# Side-chain changes in a minibinder against a Brevibacterium phosphatase

A histidine in a loop of the target, a low molecular weight phosphatase family protein from Brevibacterium, meets side chains from both helices of a 74-residue minibinder. All structures and outcomes described here are computed predictions, with no experimental test behind them.

Target sequence: MFVCTGNTCRSPFAERLAALLDPSTRYTSTGTHLLADLGIDPAMAACLTRLGASTAGFTSTQLDADRAAGADLLVCLTRSHRDFVVGTWPEAAARTVVLRPYAELAAAGTVAAWDPPGAGVEVLSRGYLDDIADPYRLGRDEAERAAAEIETALRTVLGLG

Starting binder: MSRLELTEDDRERLERIRERFEEYLRELRENVARGYERYKDGDPEDLERFFRFYLLAYRMIVIEFIDNVRRVLR

Predicted starting complex, target first:
Amino acid sequence: MFVCTGNTCRSPFAERLAALLDPSTRYTSTGTHLLADLGIDPAMAACLTRLGASTAGFTSTQLDADRAAGADLLVCLTRSHRDFVVGTWPEAAARTVVLRPYAELAAAGTVAAWDPPGAGVEVLSRGYLDDIADPYRLGRDEAERAAAEIETALRTVLGLG
Amino acid sequence: MSRLELTEDDRERLERIRERFEEYLRELRENVARGYERYKDGDPEDLERFFRFYLLAYRMIVIEFIDNVRRVLR
Repeated sequence: MFVCTGNTCRSPFAERLAALLDPSTRYTSTGTHLLADLGIDPAMAACLTRLGASTAGFTSTQLDADRAAGADLLVCLTRSHRDFVVGTWPEAAARTVVLRPYAELAAAGTVAAWDPPGAGVEVLSRGYLDDIADPYRLGRDEAERAAAEIETALRTVLGLG
Repeated sequence: MSRLELTEDDRERLERIRERFEEYLRELRENVARGYERYKDGDPEDLERFFRFYLLAYRMIVIEFIDNVRRVLR
């Protein structure tokens, strides 16, 4: 389950691209705090369509106790998202990771695709530049940069290069 | 130290970041007010979970705002 704030930009893109790249796995996404603008952001939807991923039938969801408990792995786009999830549901800590740091562990052969990290292993950003920035209302270039960073991370985790 | 001068594009990006931050703050404030009225006479454990949820949300939104501003000023 991919996690961002609004479930309109980063986490919907990650969900739908991952589903295209690895159709044998069930991917979902959610937002920590939904705003009034629901569904996939148009700039992010354009990125998905260009890659051949589906935008059909997407509905933004609010992260809650049932969704946090029901996910095998919570994959946050930033450390702030991870800190929110773990602060709210401490029992999720062992299965909550940050996407780009997790992709680095996968590239190093430390984890297999979407396996939880080992006990006592934290998968955190070293600084804010290791997070995937919020592209919302920042223009097409920022949306495309976030999309490219997410695609690179997903391909790295899946061993697709 | 960051940049000494901002471009017009940088100022537009900072304005969008500020507007989104204010939108999140407004939504969080409204949700806290409604939730307090809903839970104030209920189980104290539910009220504590309610406040903790929104306290962590405020912290997250502030951190994301700061990090977004730092990316523009870099």

Mutations are always in the binder, and the residues they contact belong to the target. Each design is compared with the baseline, the best design up to that point.

## I17L + L28A + R74N

Binder Ile17 rests on target Leu138, Leu28 on the loop histidine, His33, and Arg74 on Leu129. The calculation is indifferent to the combination, and the baseline stands. Leu17 preserves its contact, Ala28 loses His33, and Asn74 hydrogen bonds to Tyr128. Gains and losses may cancel.

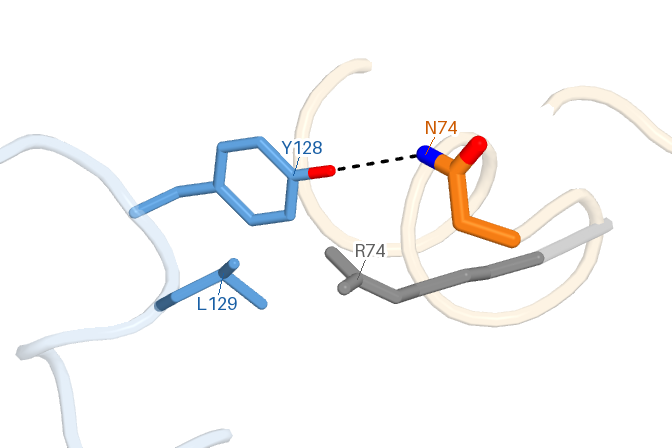
R74N beside target Tyr128 and Leu129, with the old side chain gray, the new one orange and target residues blue. Throughout, dashed lines are the polar contacts of just the one model drawn; a bond that most other predictions lack is treated as absent in the text.

## R20F + A57V + M60N

Binder Arg20 forms a salt bridge with target Asp134 and lies against Tyr136. Ala57 touches His33, while Met60 contacts Ser80 and His81. This design is disfavored by the calculation and dropped. Phe20 meets Leu35 and Tyr136, Val57 adds Phe84, and Asn60 hydrogen bonds to Thr5 and Ser80. Binder Phe53 loses His33, possibly through crowding by the valine, although any of the mutations could be responsible.

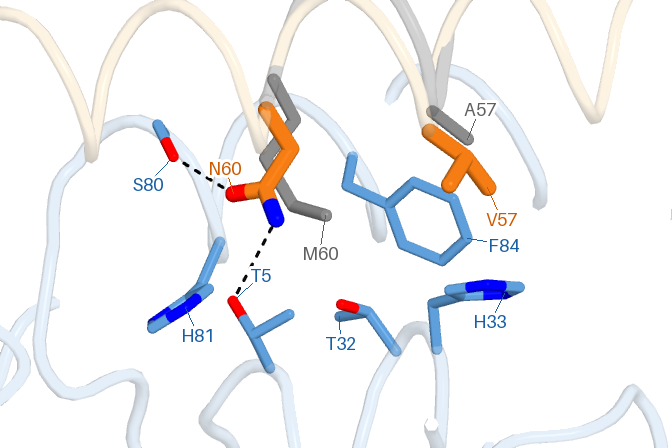
M60N and A57V near target Thr5, His33, Ser80, His81 and Phe84.

## R20Q

Here only Arg20, the salt-bridge partner of target Asp134, changes. The mutation is computed to be favorable and enters the baseline. Gln20 hydrogen bonds to the backbone of Asp134 and Tyr136 and leans on Leu138, whose backbone now bonds to binder Arg16. A shorter, neutral amide appears to fit this loop well enough to outweigh the lost charge pair.

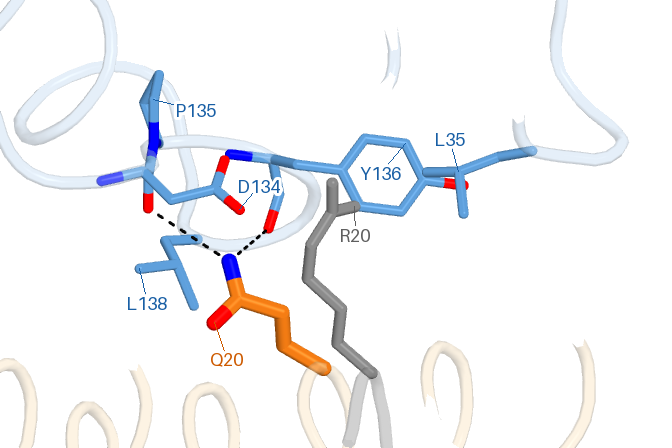
R20Q with target Asp134, Tyr136 and Leu138.

## E27A + N68Q

Binder Glu27 lies against target Leu35, and Asn68 only grazes Ala133, Asp134 and Leu138. The calculation favors the pair, and both are carried forward. Ala27 retains Leu35, while Gln68 hydrogen bonds to the Asp134 backbone. Its extra methylene plausibly brings the amide within reach, though this design cannot separate the two effects.

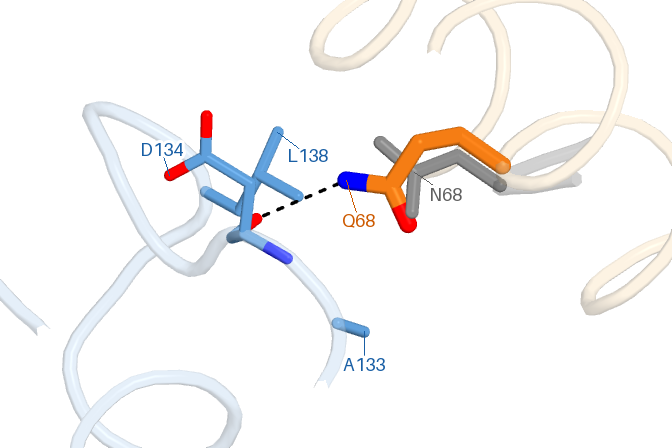
N68Q near target Ala133, Asp134 and Leu138.

## E30R + N31S + D46A

Binder Glu30 and Asp46 have no stable target partner, and Asn31 brushes Leu34. The computed result is essentially unchanged, so none is kept. Arg30 skims Ala36, and the other two make no lasting contact, as suits positions at or beyond the interface's edge.

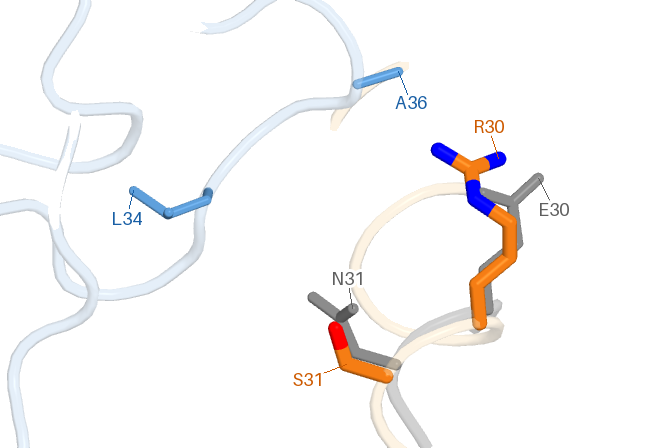
N31S and E30R near target Leu34 and Ala36.

## R70K

Binder Arg70 rests against target Tyr128. Lysine is computed to be neutral and is not adopted. It keeps the contact, suggesting that either long, basic side chain can cover the ring.

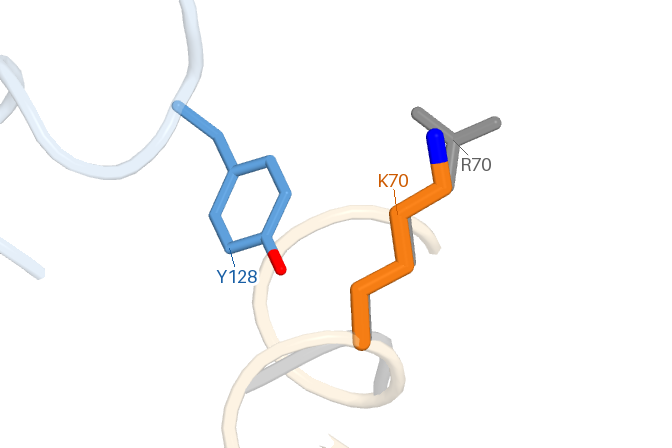
R70K beside target Tyr128.

## E30R + N31S

These mutations return without D46A, replacing the unengaged Glu30 and the Asn31 that brushes target Leu34. The calculation shows no preference, and the baseline remains. Ser31 now hydrogen bonds to His33, but a peripheral bond may gain little over bonding to water.

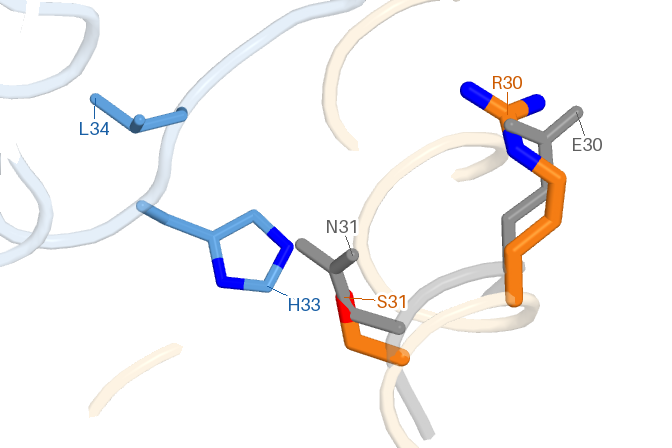
N31S and E30R near target His33 and Leu34.

## A27V + R74I

Binder Ala27 contacts target Leu35, and Arg74 contacts Leu129. Neither favored nor disfavored, this design is set aside. Val27 makes only glancing contact with Leu34 and Leu35, and Ile74 keeps Leu129, so the branched side chains seem to add little useful packing.

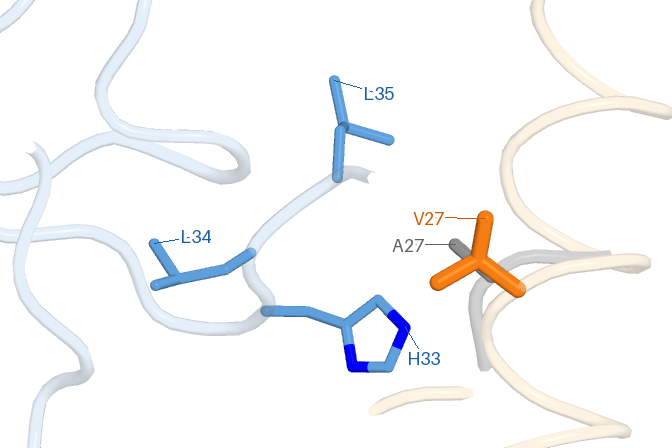
A27V near target His33, Leu34 and Leu35.

## R74Q

Binder Arg74, which lies on target Leu129, is changed alone. The effect is computed to be negligible, and arginine stays. Gln74 hydrogen bonds to Tyr128, while binder Arg71 loses its bond to the Asp131 backbone, perhaps an even trade.

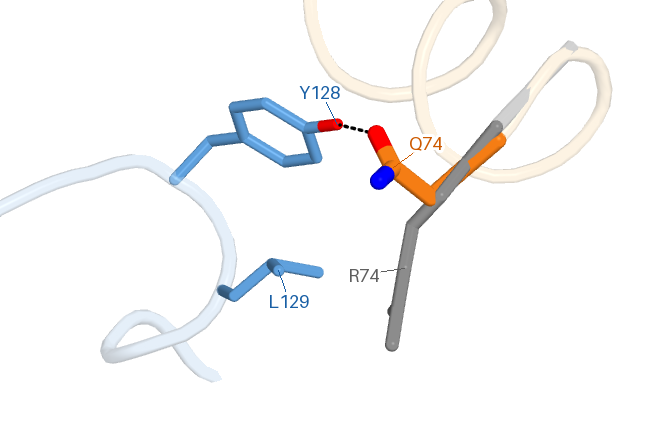
R74Q with target Tyr128 and Leu129.

## R16Y + L56V

Binder Arg16 lies along target Leu138 and bonds to its backbone. Leu56 covers Phe84, Gly87 and Thr88. The pair is strongly disfavored by the calculation and discarded. Tyr16 scarcely reaches Arg137 and Leu138, Val56 retains only Phe84, and binder Arg52 loses its bond to the Gly87 backbone. Both helices give up contacts, and either loss could explain the result.

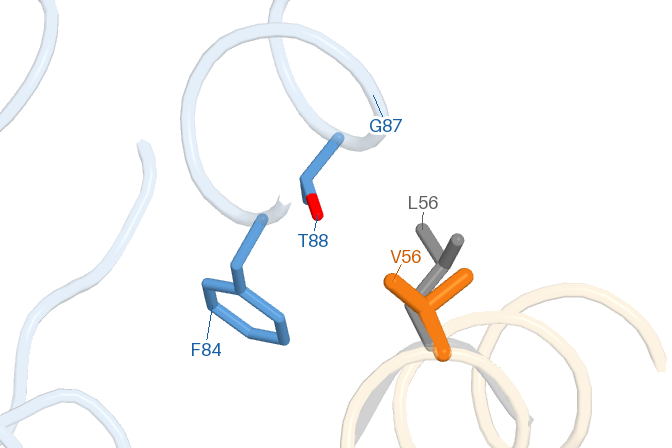
L56V against target Phe84, Gly87 and Thr88.

## Q20R + E64N + D67S

Binder Gln20 bonds to the backbone of target Asp134 and Tyr136. Glu64 bonds to Thr78 and touches Ser80, and Asp67 rests on Tyr128 near the like-charged Asp131. The combination is computed to be highly unfavorable and is not retained. Arg20 recovers its salt bridge and keeps the backbone bonds, and Ser67 still touches Tyr128, but Asn64 has only faint contacts. Shortening and neutralizing Glu64 is a likely cost, on top of undoing the favorable R20Q.

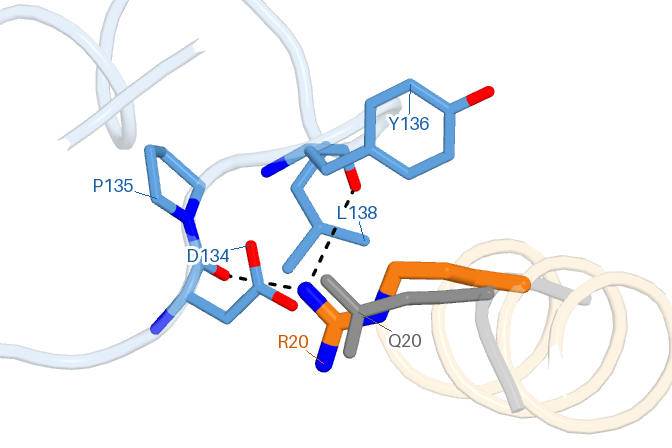
Q20R with target Asp134, Tyr136 and Leu138.

## R70E + R71F

Both binder arginines contact target Tyr128, and Arg71 also touches Ala133 and bonds to the backbone of Tyr128 and Asp131. The calculation disfavors the changes, leaving the baseline intact. Glu70 largely leaves the ring, while Phe71 stays on it but cannot make side-chain hydrogen bonds. Binder Gln68 also loses its backbone bond. These losses probably outweigh a new salt bridge between binder Asp67 and target Arg79.

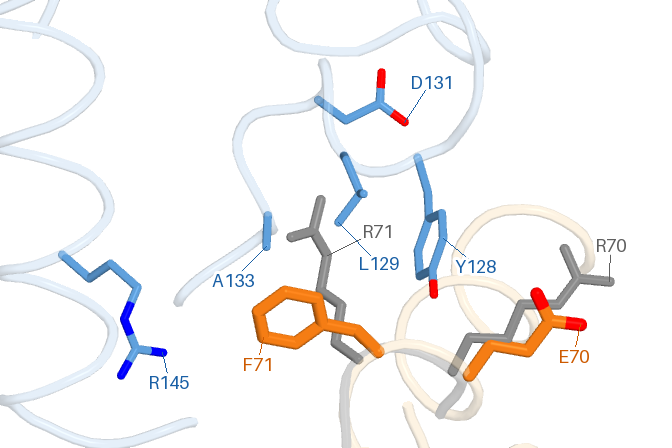
R71F and R70E near target Tyr128, Asp131 and Ala133.

## R29G + A57G + R74Q

Binder Arg29 has no regular target contact, Ala57 touches His33, and Arg74 touches Leu129. Favored by the calculation, this design becomes the baseline. Gly29 remains unengaged, Gly57 and Gln74 make only light contacts, and binder Met60 gains target Thr5. R74Q was neutral alone, which points toward the glycines. Removing the methyl at 57 might let the helix settle closer, but the contacts offer no clear explanation.

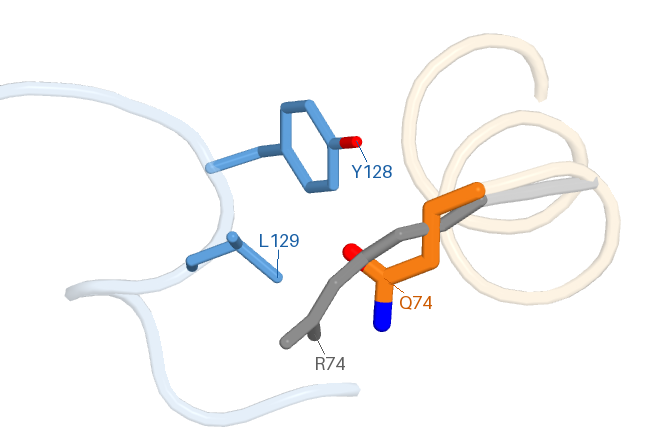
R74Q beside target Tyr128 and Leu129.

## L6P + Q20R + L56N

Binder Leu6 makes no consistent target contact, Gln20 bonds to the backbone of Asp134 and Tyr136, and Leu56 spans Phe84, Gly87 and Thr88. The computed outcome is markedly unfavorable, and the design is dropped. Pro6 stays unengaged, and Arg20 trades the Tyr136 bond for a salt bridge to Asp134. Asn56 keeps Phe84 and bonds to Thr88, but loses Gly87. Binder Arg16 and Arg52 also lose their bonds to target backbone. As with valine, the patch may be poorly covered without leucine, though neither replacement is tested alone.

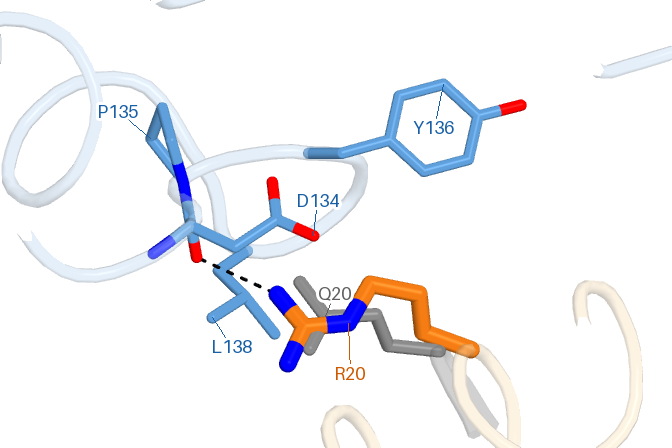
Q20R near target Asp134, Tyr136 and Leu138.

## A27E

Binder Ala27, resting on target Leu35, reverts to glutamate. The calculation registers no real difference, and alanine stays. Glu27 keeps Leu35 and adds a bond to the Ala36 backbone. This tolerance suggests that N68Q supplied the earlier gain from E27A + N68Q.

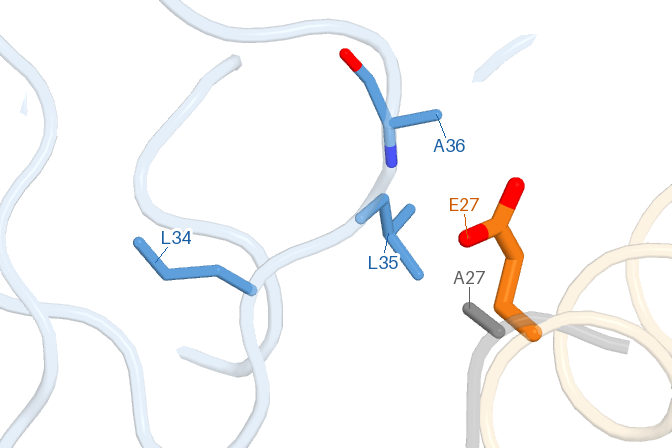
A27E with target Leu34, Leu35 and Ala36.

## E23L + A27G + R52Q

Binder Glu23 forms a salt bridge with target Arg137, Ala27 touches Leu35, and Arg52 bonds to the Gly87 backbone. Together the mutations are computed to be about neutral and are not kept. Leu23 still lies against Arg137, Gly27 just reaches Leu35, and Gln52 disengages. The lost polar contacts appear dispensable, although a new bond from binder Asn31 to the Leu34 backbone may compensate.

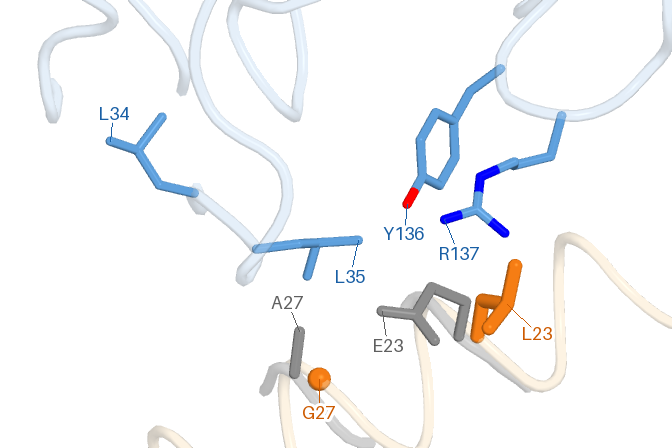
E23L and A27G near target Leu35, Tyr136 and Arg137.

## F53W

Binder Phe53 sits among target His33, Phe84, Thr88 and Trp89. Tryptophan is heavily disfavored by the calculation, so phenylalanine remains. Trp53 loses Thr88 and Trp89, while binder Ala27 loses Leu35 and Met60 loses Thr5. The larger ring probably cannot seat in this pocket and displaces the binder.

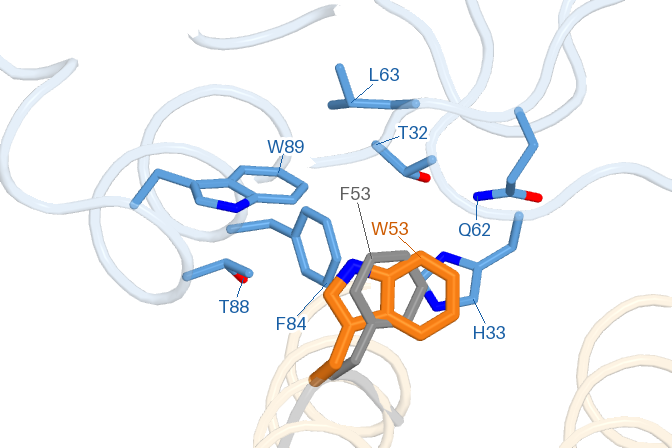
F53W among target His33, Phe84, Thr88 and Trp89.

## R59N

Binder Arg59 has only a marginal contact with target Asp83. The computed outcome is level with the baseline, which is retained. Asn59 makes no lasting contact, implying that the arginine contributes little.

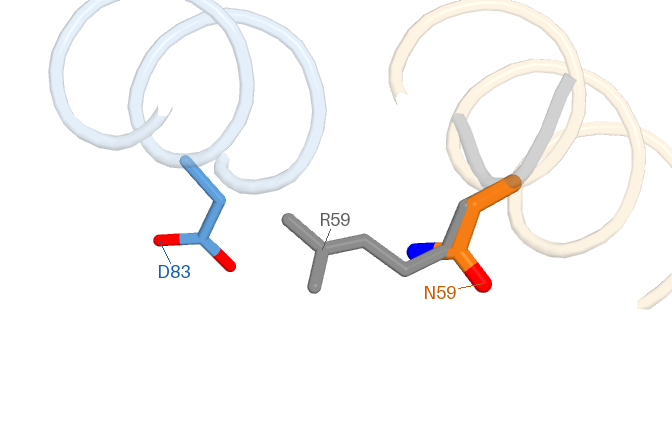
R59N near target Asp83.

## The final design and what the target favors

The best design carries R20Q + E27A + R29G + A57G + N68Q + R74Q. It is strongly favored over the starting binder by the calculation, and its interface is predicted with confidence.

Final binder: MSRLELTEDDRERLERIREQFEEYLRALGENVARGYERYKDGDPEDLERFFRFYLLGYRMIVIEFIDQVRRVLQ

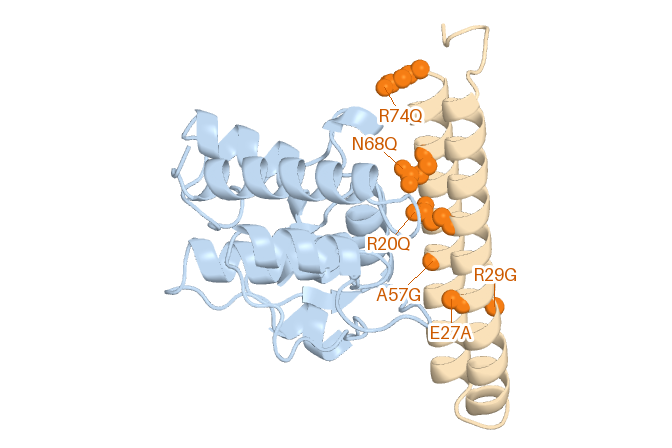
The final complex, with the target pale blue, the binder pale orange and side chains that differ from the start shown as orange spheres.

The predictions favor a closely fitted hydrophobic core: binder Phe53 and Leu56 on the target surface around Phe84 and Thr88, with Met60 reaching Thr5, Ser80 and His81. The best design has glycine at 57, beside target His33. Tryptophan at 53 is the clearest change to avoid, and designs that shorten residue 56 or 60 also fare poorly, though always with other mutations.

Along the target loop from Tyr128 to Leu138, the predictions favor side chains that hydrogen bond to backbone. Glutamine is preferred to arginine at binder position 20, and probably to asparagine at 68. Arg16 and Arg71 make similar bonds, and designs placing aromatic rings there are disfavored. Binder Glu64, which pairs with target Arg10 and bonds to Thr78 in the final model, also appears worth keeping. Binder positions 27, 30, 31, 59 and 74 tolerate substitution, and 70 accepts lysine. An added salt bridge or peripheral hydrogen bond does not by itself signal stronger predicted binding.